The target was a CENP-V/GFA domain-containing protein from Enterobacterales. The site considered here joined a partly hydrophobic helix near its C-terminus to the flanking loops and nearby strands. The binder was a nanobody, numbered sequentially along its chain rather than by an antibody convention.

Target sequence: MPKGQCLCGSVKLTINQPIDTVHVCHCGMCLKWNGGPGMTIGYEGEPEIEGSEFITRFASSEWAERAFCKQCGTHLFYHLHSPSTYYLSAPLFDESKNAKMGTQIYIDCKPNYYNFVEKTPMLTEQDILNLFTNKS

Starting nanobody: QVQLQESGGGLVQPGGSLRLSCAASGFTFSNYIMSWVRQAPGEGREWVSSIGTSGGSTYYADSVKGRFTIARDNVKNTLYLLMDSLKSDDTAVYYCARISRTTLDLESWGQGTQVTVSS

Structure prediction before any mutation:
């Protein structure tokens, strides 16, 4: 079971799935939040959390929150409320070093100063909006 | 139960053409971004192409750009890959996949369809 932690070790996360793929988000909110694109593991379950008292949650929208360690500032996850899905920061987990890059999202929002060489699906903002609006 | 069933593969000469099909059932096809991936002998899976829910957005790996065309028919719940100017490097088993609406992982269930390009 992969384990990850913040820089200071106060928060530890455990998930019950292997880490094979890391997805990339190029949206403006992820760029501002992380200082770079979001590098995430999508997780439908609830991660096991040690040190939850050290987690600060920021309601970044009506539908989601972003969480970080209040001791060291390490960004932990984006949590979409419905359906409940965690997008965990891949670098928290040492196991993510062996993962392949998966889907890139919000590719039309990506700034011009970087590109990845990996050959991946690349979805626009409209593609993502269509995914989240068609099931309700 | 989600089903994706690939067909249309075969043996072709270099420069030839094939049209792959993927019949989908067990889910609302028009709600999913669909992709083609391929796996050559002894190699990992390689992403080939993706298409948005309505068919308006299409994306291609550099290795197939200009030669392959992805399309979908949301009435027939069918995904297509039109392959032109085939090369020996295109030899692989081709799978259709949907992109998970939650995790964004590529999901496939079919046996794939073999494409063989030989001189």
């Amino acid at each position: 079971m992969p384990k990850g932690q913040c820089l200071c070790g106060s928060v530890k996360l455990t998930i019950n799935q292997p880490i094979d793929t890391v997805h990339v988000c190029h949206c403006g909110m992820c760029l501002k939040w992380n200082g770079g694109p979001g590098m995430t593991i999508g997780y439908e379950g609830e991660p096991e959390i040690e040190g939850s008292e050290f987690i600060t949650r920021f309601a970044s929208s009506e539908w989601a929150e972003r969480a970080f360690c209040k001791q060291c500032g390490t960004h932990l996850f984006y949590h979409l409320h419905s359906p409940s899905t965690y997008y965990l920061s891949a670098p928290l987990f040492d196991e993510s070093k062996n993962a392949k890059m998966g889907t890139q999202i919000y590719i039309d929002c990506k700034p011009n100063y970087y590109n990845f060489v990996e050959k991946t699906p690349m979805l626009t903002e409209q593609d993502i909006l269509n995914l989240f609006t068609n099931k309700s | 139960q989600v089903q994706l069933q690939e067909s249309g593969g075969g043996l072709v000469q270099p420069g030839g053409s094939l049209r792959l099909s993927c019949a989908a059932s067990g889910f609302t096809f028009s709600n999913y971004i669909m992709s083609w991936v391929r796996q050559a002998p002894g190699e990992g899976r390689e992403w080939v192409s993706s298409i948005g829910t309505s068919g308006g957005s299409t994306y291609y790996a550099d290795s197939v750009k200009g030669r392959f065309t992805i399309a979908r028919d949301n009435v027939k719940n069918t995904l297509y890959l039109l392959m032109d100017s085939l090369k020996s490097d295109d030899t692989a088993v081709y799978y259709c996949a949907r992109i998970s609406r939650t995790t964004l992982d590529l999901e496939s269930w079919g046996q794939g369809t073999q494409v063989t390009v030989s001189s």

All structures and effects on binding came from computational prediction, and none was measured. Each design was made from, and compared with, the best so far, called the incumbent.

The first swap was I99F in CDR3. The starting nanobody had no reliable placement on the target, so the isoleucine's partners were unknown. Under I99F, predicted affinity went down. The variant's placement was also uncertain, leaving no structural explanation, and I99 stayed.

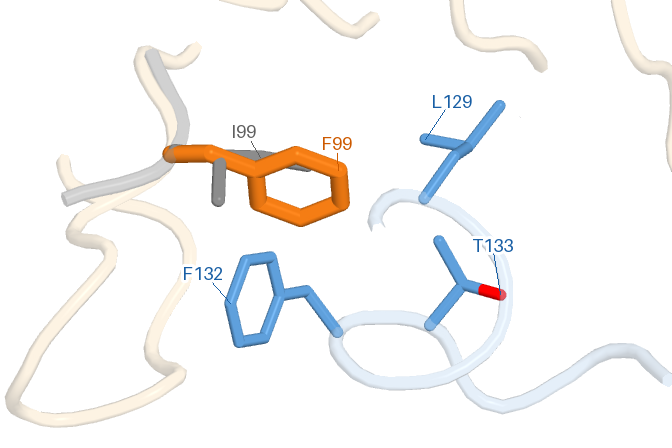
I99F near target L129, F132 and T133, with the old binder overlaid on the new pose, the old side chain gray, the new one orange and target residues blue. Only one of the repeated predictions is pictured each time, with dashes for its possible hydrogen bonds; the discussion ignores those that don't recur across predictions.

N31R changed a CDR1 asparagine whose partners were likewise unknown. The prediction was a probable improvement, and this design became the incumbent. R31 only grazed N134, K135 and S136 in the target's tail, too little contact to explain the gain.

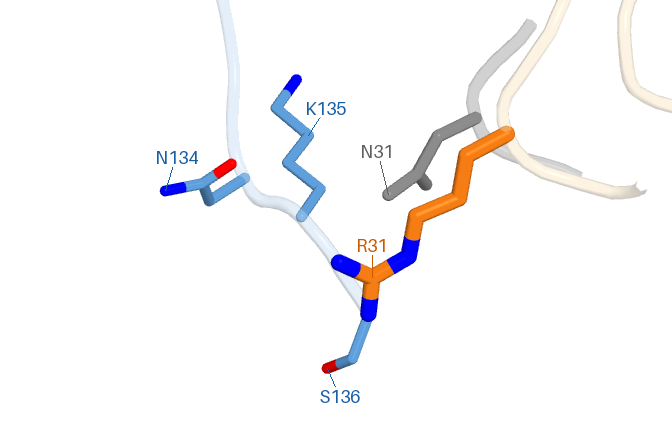
N31R beside target N134, K135 and S136.

I33P replaced a CDR1 isoleucine that rested on target L123 and L131. The variant was modelled as a stronger binder and was kept. The pose shifted, setting P33 against target L131 and F132. Binder W47 and T53 gained backbone hydrogen bonds to target K119 and L131 respectively, and binder E46 met target K119. In exchange, binder Y59 lost its hydrogen bond to target D127, and binder R101 left target L131. The compact proline may have allowed the two backbones to approach.

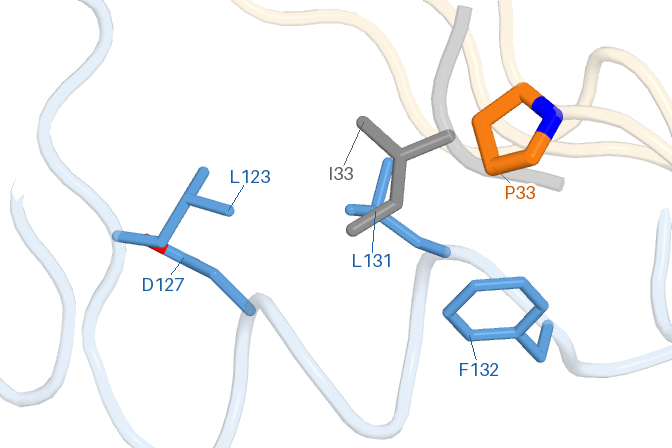
I33P among target L123, D127, L131 and F132.

S54G removed a CDR2 serine that hydrogen-bonded to the target backbone at T133 and K135 and lay against N134. It was a non-event for predicted binding and was not adopted. Glycine made a backbone hydrogen bond with target T133, perhaps offsetting the lost hydroxyl.

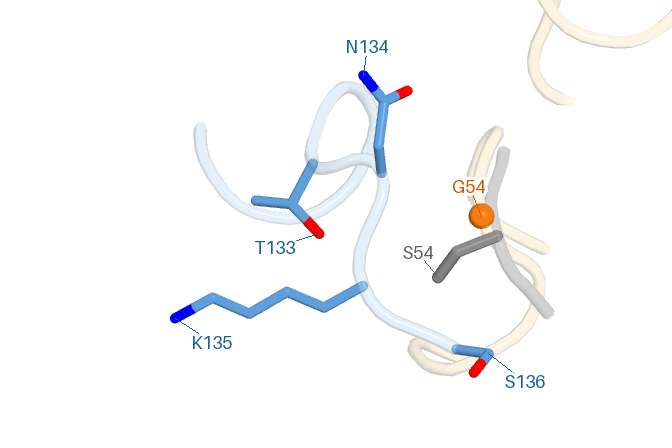
S54G alongside target T133, N134, K135 and S136.

I99F was tried again, now in a pose where I99 had no consistent partner. Computed affinity went up, and the swap was carried forward. F99 lay on target P121 and L131, suggesting that the ring reached hydrophobic surface that isoleucine could not. Its value evidently depended on the swaps made since the first attempt.

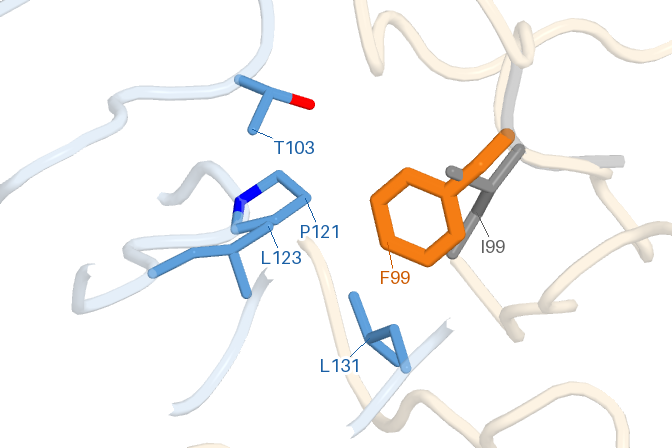
I99F with target T103, P121, L123 and L131.

T53L altered the CDR2 threonine that bonded to the backbone of target L131 and leaned on F132. The prediction was a probable wash, so T53 remained. Leucine preserved both interactions, plausibly because the hydrogen bond required only its main chain.

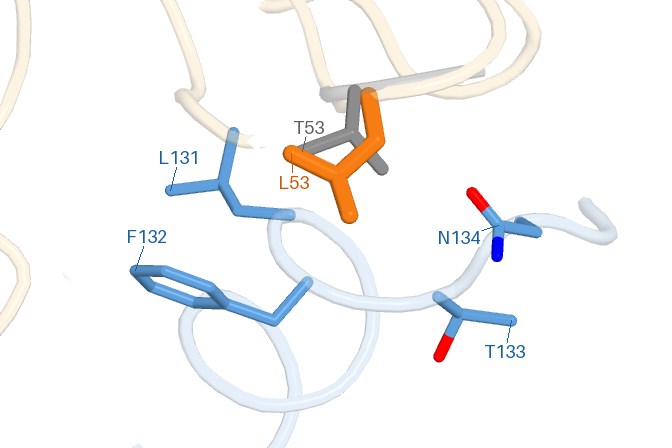
T53L beside target L131, F132, T133 and N134.

Y59L exchanged a CDR2 tyrosine lying against target D127 and L131. This variant was a stronger predicted binder and took over as incumbent. L59 retained only the contact with target D127, and binder F99 also lost touch with target L131. These losses did not explain the improvement.

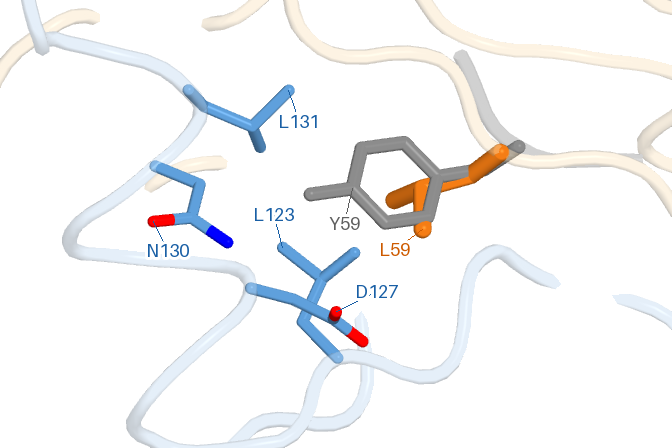
Y59L with target L123, D127, N130 and L131.

G56E put an acid in place of a CDR2 glycine that brushed target S136. It made little difference to modelled binding and was set aside. The glutamate found no lasting partner, despite the nearby target K135, and binder S54 lost its hydrogen bond to that lysine's backbone.

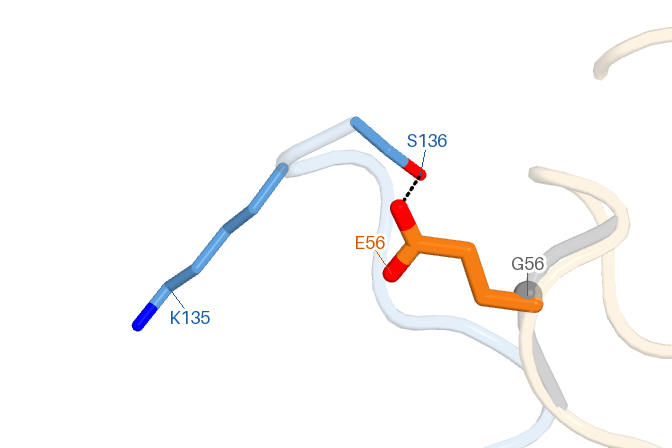
G56E near target K135 and S136.

T53Y+L106F enlarged two residues: T53, which engaged target L131 and F132, and L106 of CDR3, which sat on target P121. Under the pair, predicted affinity fell sharply, and the incumbent stood. No dependable pose remained. One or both rings may have crowded the interface, but their effects could not be separated.

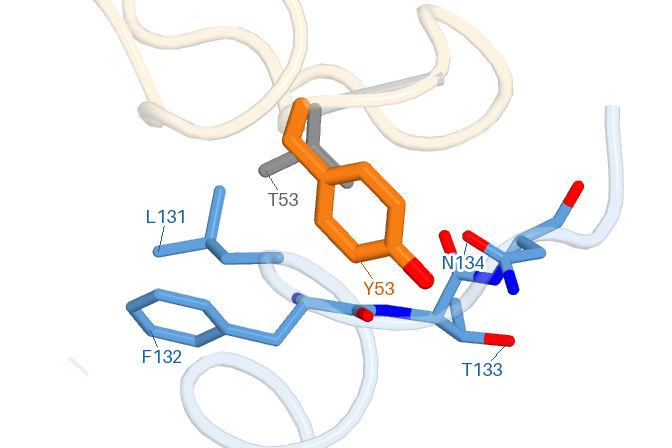
T53Y overlaid on the earlier design's pose, with target L131, F132, T133 and N134.

P33F replaced the proline nestled against target L131 and F132. The prediction was a probable impairment, and a large one, so P33 stayed. The nanobody could no longer be placed with confidence. Since proline had also outperformed isoleucine, this position appeared to favor a compact residue or a constrained backbone.

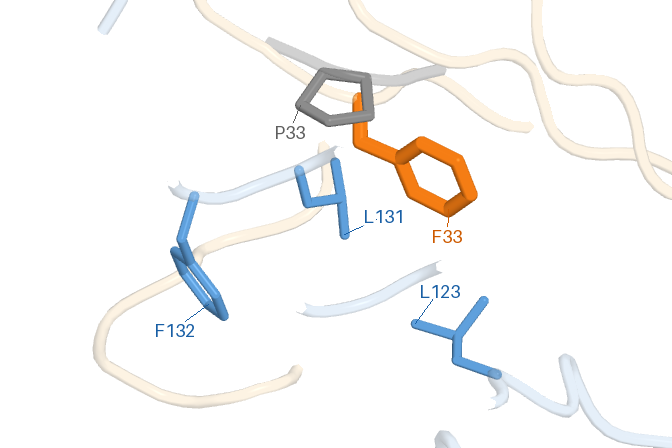
P33F with target L123, L131 and F132.

T53L was revisited, with the threonine still engaging target L131 and F132. The variant was modelled as an equally effective binder and was not retained. Leucine kept those contacts, while binder S57 gained a hydrogen bond to the backbone of target N130 and binder L59 reached target L131. Binder S54 lost its bond to target T133, so the changes may have cancelled.

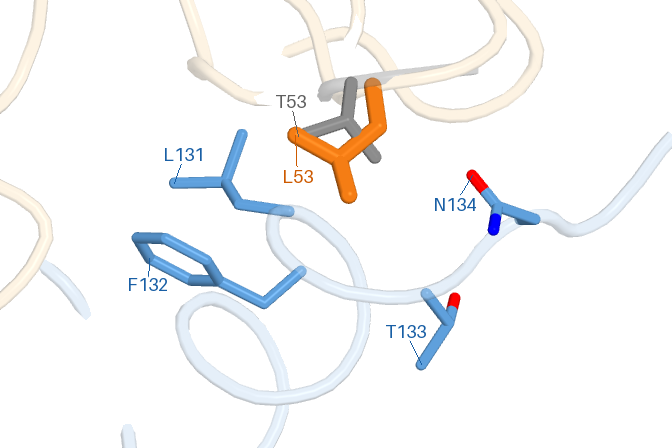
T53L and target residues L131, F132, T133 and N134.

S54G+E107D removed the serine that contacted target T133, N134 and K135 and shortened a CDR3 glutamate with no regular partner. The pair was a gain for predicted binding, and both swaps were kept. Binder G54 and T53 hydrogen-bonded to the backbone of target T133, and binder G56 to that of target K135, while D107 remained unengaged. A more flexible CDR2 may have followed the target's tail better, but S54G alone had been neutral in an earlier incumbent, so neither swap could take sole credit.

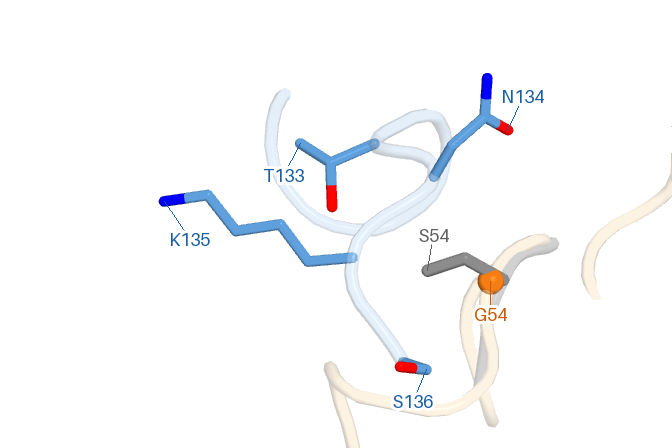
S54G with target T133, N134, K135 and S136.

G52S added a small side chain where CDR2 skimmed target L131. Expected affinity held steady, and glycine was retained. S52 settled against target L131, and binder F99 regained contact with it, but the added packing brought no evident benefit.

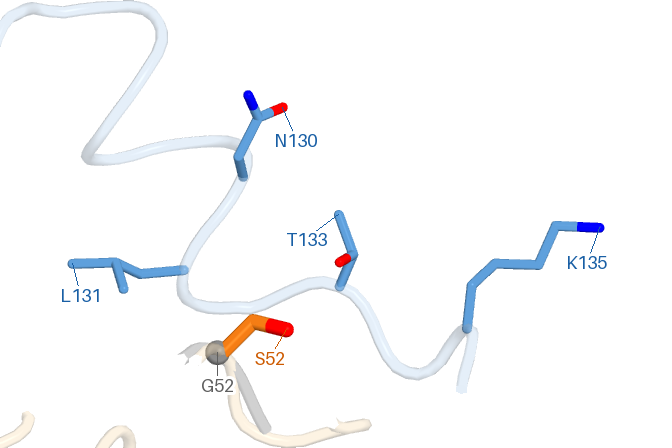
G52S near target N130, L131, T133 and K135.

D105A truncated a CDR3 aspartate that lay against target T21 and H23 and hydrogen-bonded to the histidine. It was computed as a probable impairment and was dropped. Alanine made only glancing contact with target H23 and T103, and the binder's own T103 lost its backbone hydrogen bond to target H23. The carboxylate seemed to anchor this stretch of loop.

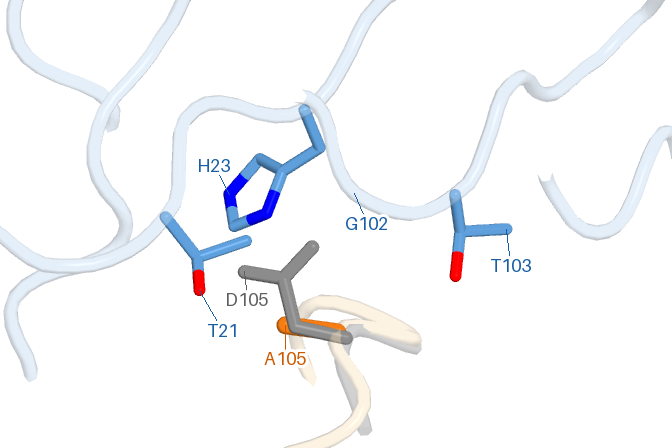
D105A with target T21, H23, G102 and T103.

T53L returned, now replacing a threonine that bonded to target T133 as well as engaging L131 and F132. The variant was predicted to bind about as well as the incumbent, which stayed. Leucine gave up the bond to target T133, possibly compensated by binder S57 bonding to target N130 and binder L59 touching target L131.

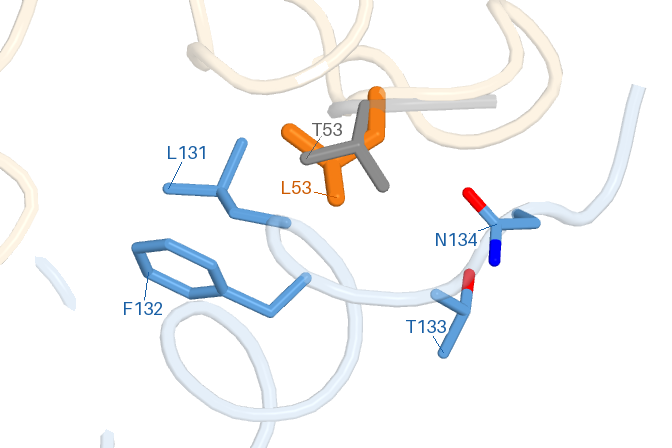
T53L next to target L131, F132, T133 and N134.

D105H substituted an imidazole for the carboxylate that faced target T21 and H23. It was a loss for modelled binding, and D105 remained. Histidine still touched and hydrogen-bonded to target H23 but no longer met T21. Taken with the alanine result, this suggested that aspartate's charge or shape mattered beyond simply providing a hydrogen bond.

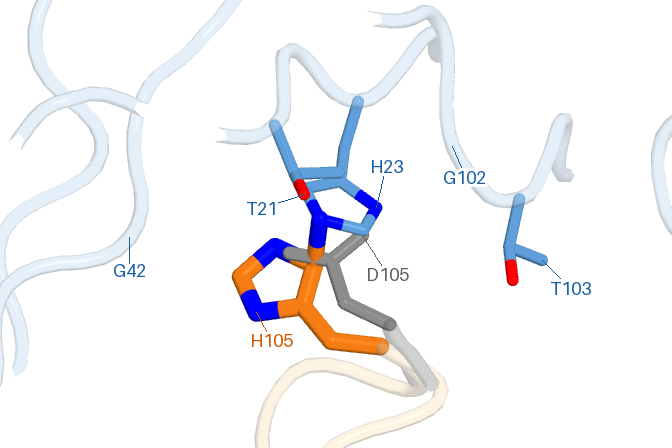
D105H among target T21, H23, G42, G102 and T103.

G52D placed an acid at the glycine that lightly touched target L131. Predicted affinity went down, and the swap was discarded. Binder D52 and S50 pressed on target L131, and binder F99 reached target F132. However, binder P33 lost target L131, and binder T53 lost both its backbone bond there and its contact with target F132. As serine had been tolerated, the likely problem was charge or extra bulk beside a hydrophobic residue.

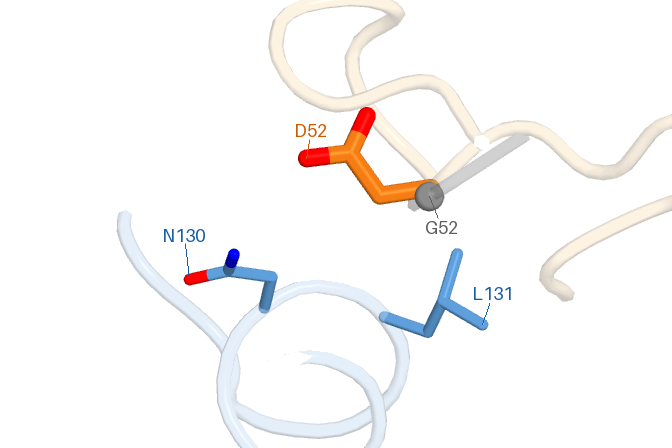
G52D beside target N130 and L131.

I51W enlarged a CDR2 isoleucine in marginal contact with target L131. The prediction was a probable impairment, and I51 stayed. Tryptophan engaged that leucine no better. Binder T53, S57 and L59 gained contacts around target N130 and L131, but binder T53 and R101 came off target F132, and binder G56 lost its bond to target K135. The bulky ring may have displaced the neighboring loops.

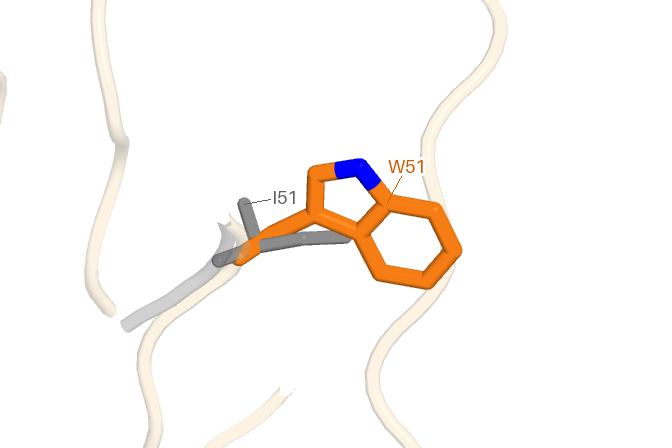
I51W, with no target residue near enough to be drawn.

The best design overall was N31R+I33P+S54G+Y59L+I99F+E107D. It was predicted to bind far better than the starting nanobody, through a confidently modelled interface.

Final sequence: QVQLQESGGGLVQPGGSLRLSCAASGFTFSRYPMSWVRQAPGEGREWVSSIGTGGGSTLYADSVKGRFTIARDNVKNTLYLLMDSLKSDDTAVYYCARFSRTTLDLDSWGQGTQVTVSS

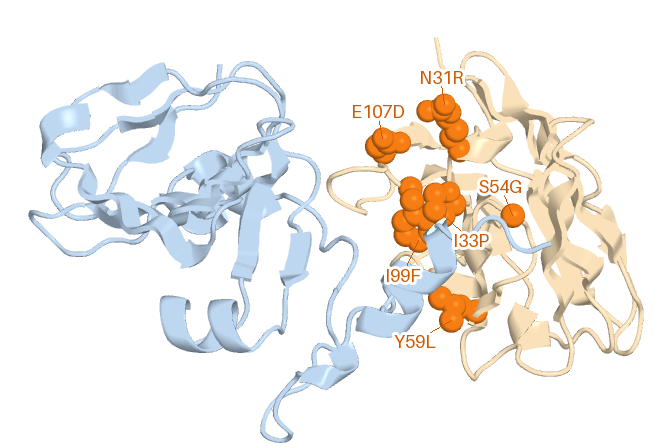
The final complex, with the target pale blue, the binder pale orange and side chains that differ from the start as orange spheres.

The predictions favored a binder that covered the target's hydrophobic helix while hydrogen-bonding to the adjacent backbone. Compact P33 sat on target L131 and F132, supported by binder R101 on F132 and binder L104 on target I128 and F132. In this pose an aromatic residue at binder position 99 joined L106 and framework W47 around target P121, with W47 also bonding to the backbone of target K119. In CDR2, T53, G54 and G56 followed the target backbone from L131 to K135, and leucine was preferred to tyrosine at 59. At the polar edge, aspartate was the best residue tried at binder position 105, facing target H23, while binder T102 bonded to target E44 and Y87.

Serine at binder position 52, leucine at 53 and glutamate at 56 were tolerated without predicted gain. The predictions argued against large rings at 33 or 51, paired aromatics at 53 and 106, aspartate at 52, and giving up the aspartate at 105.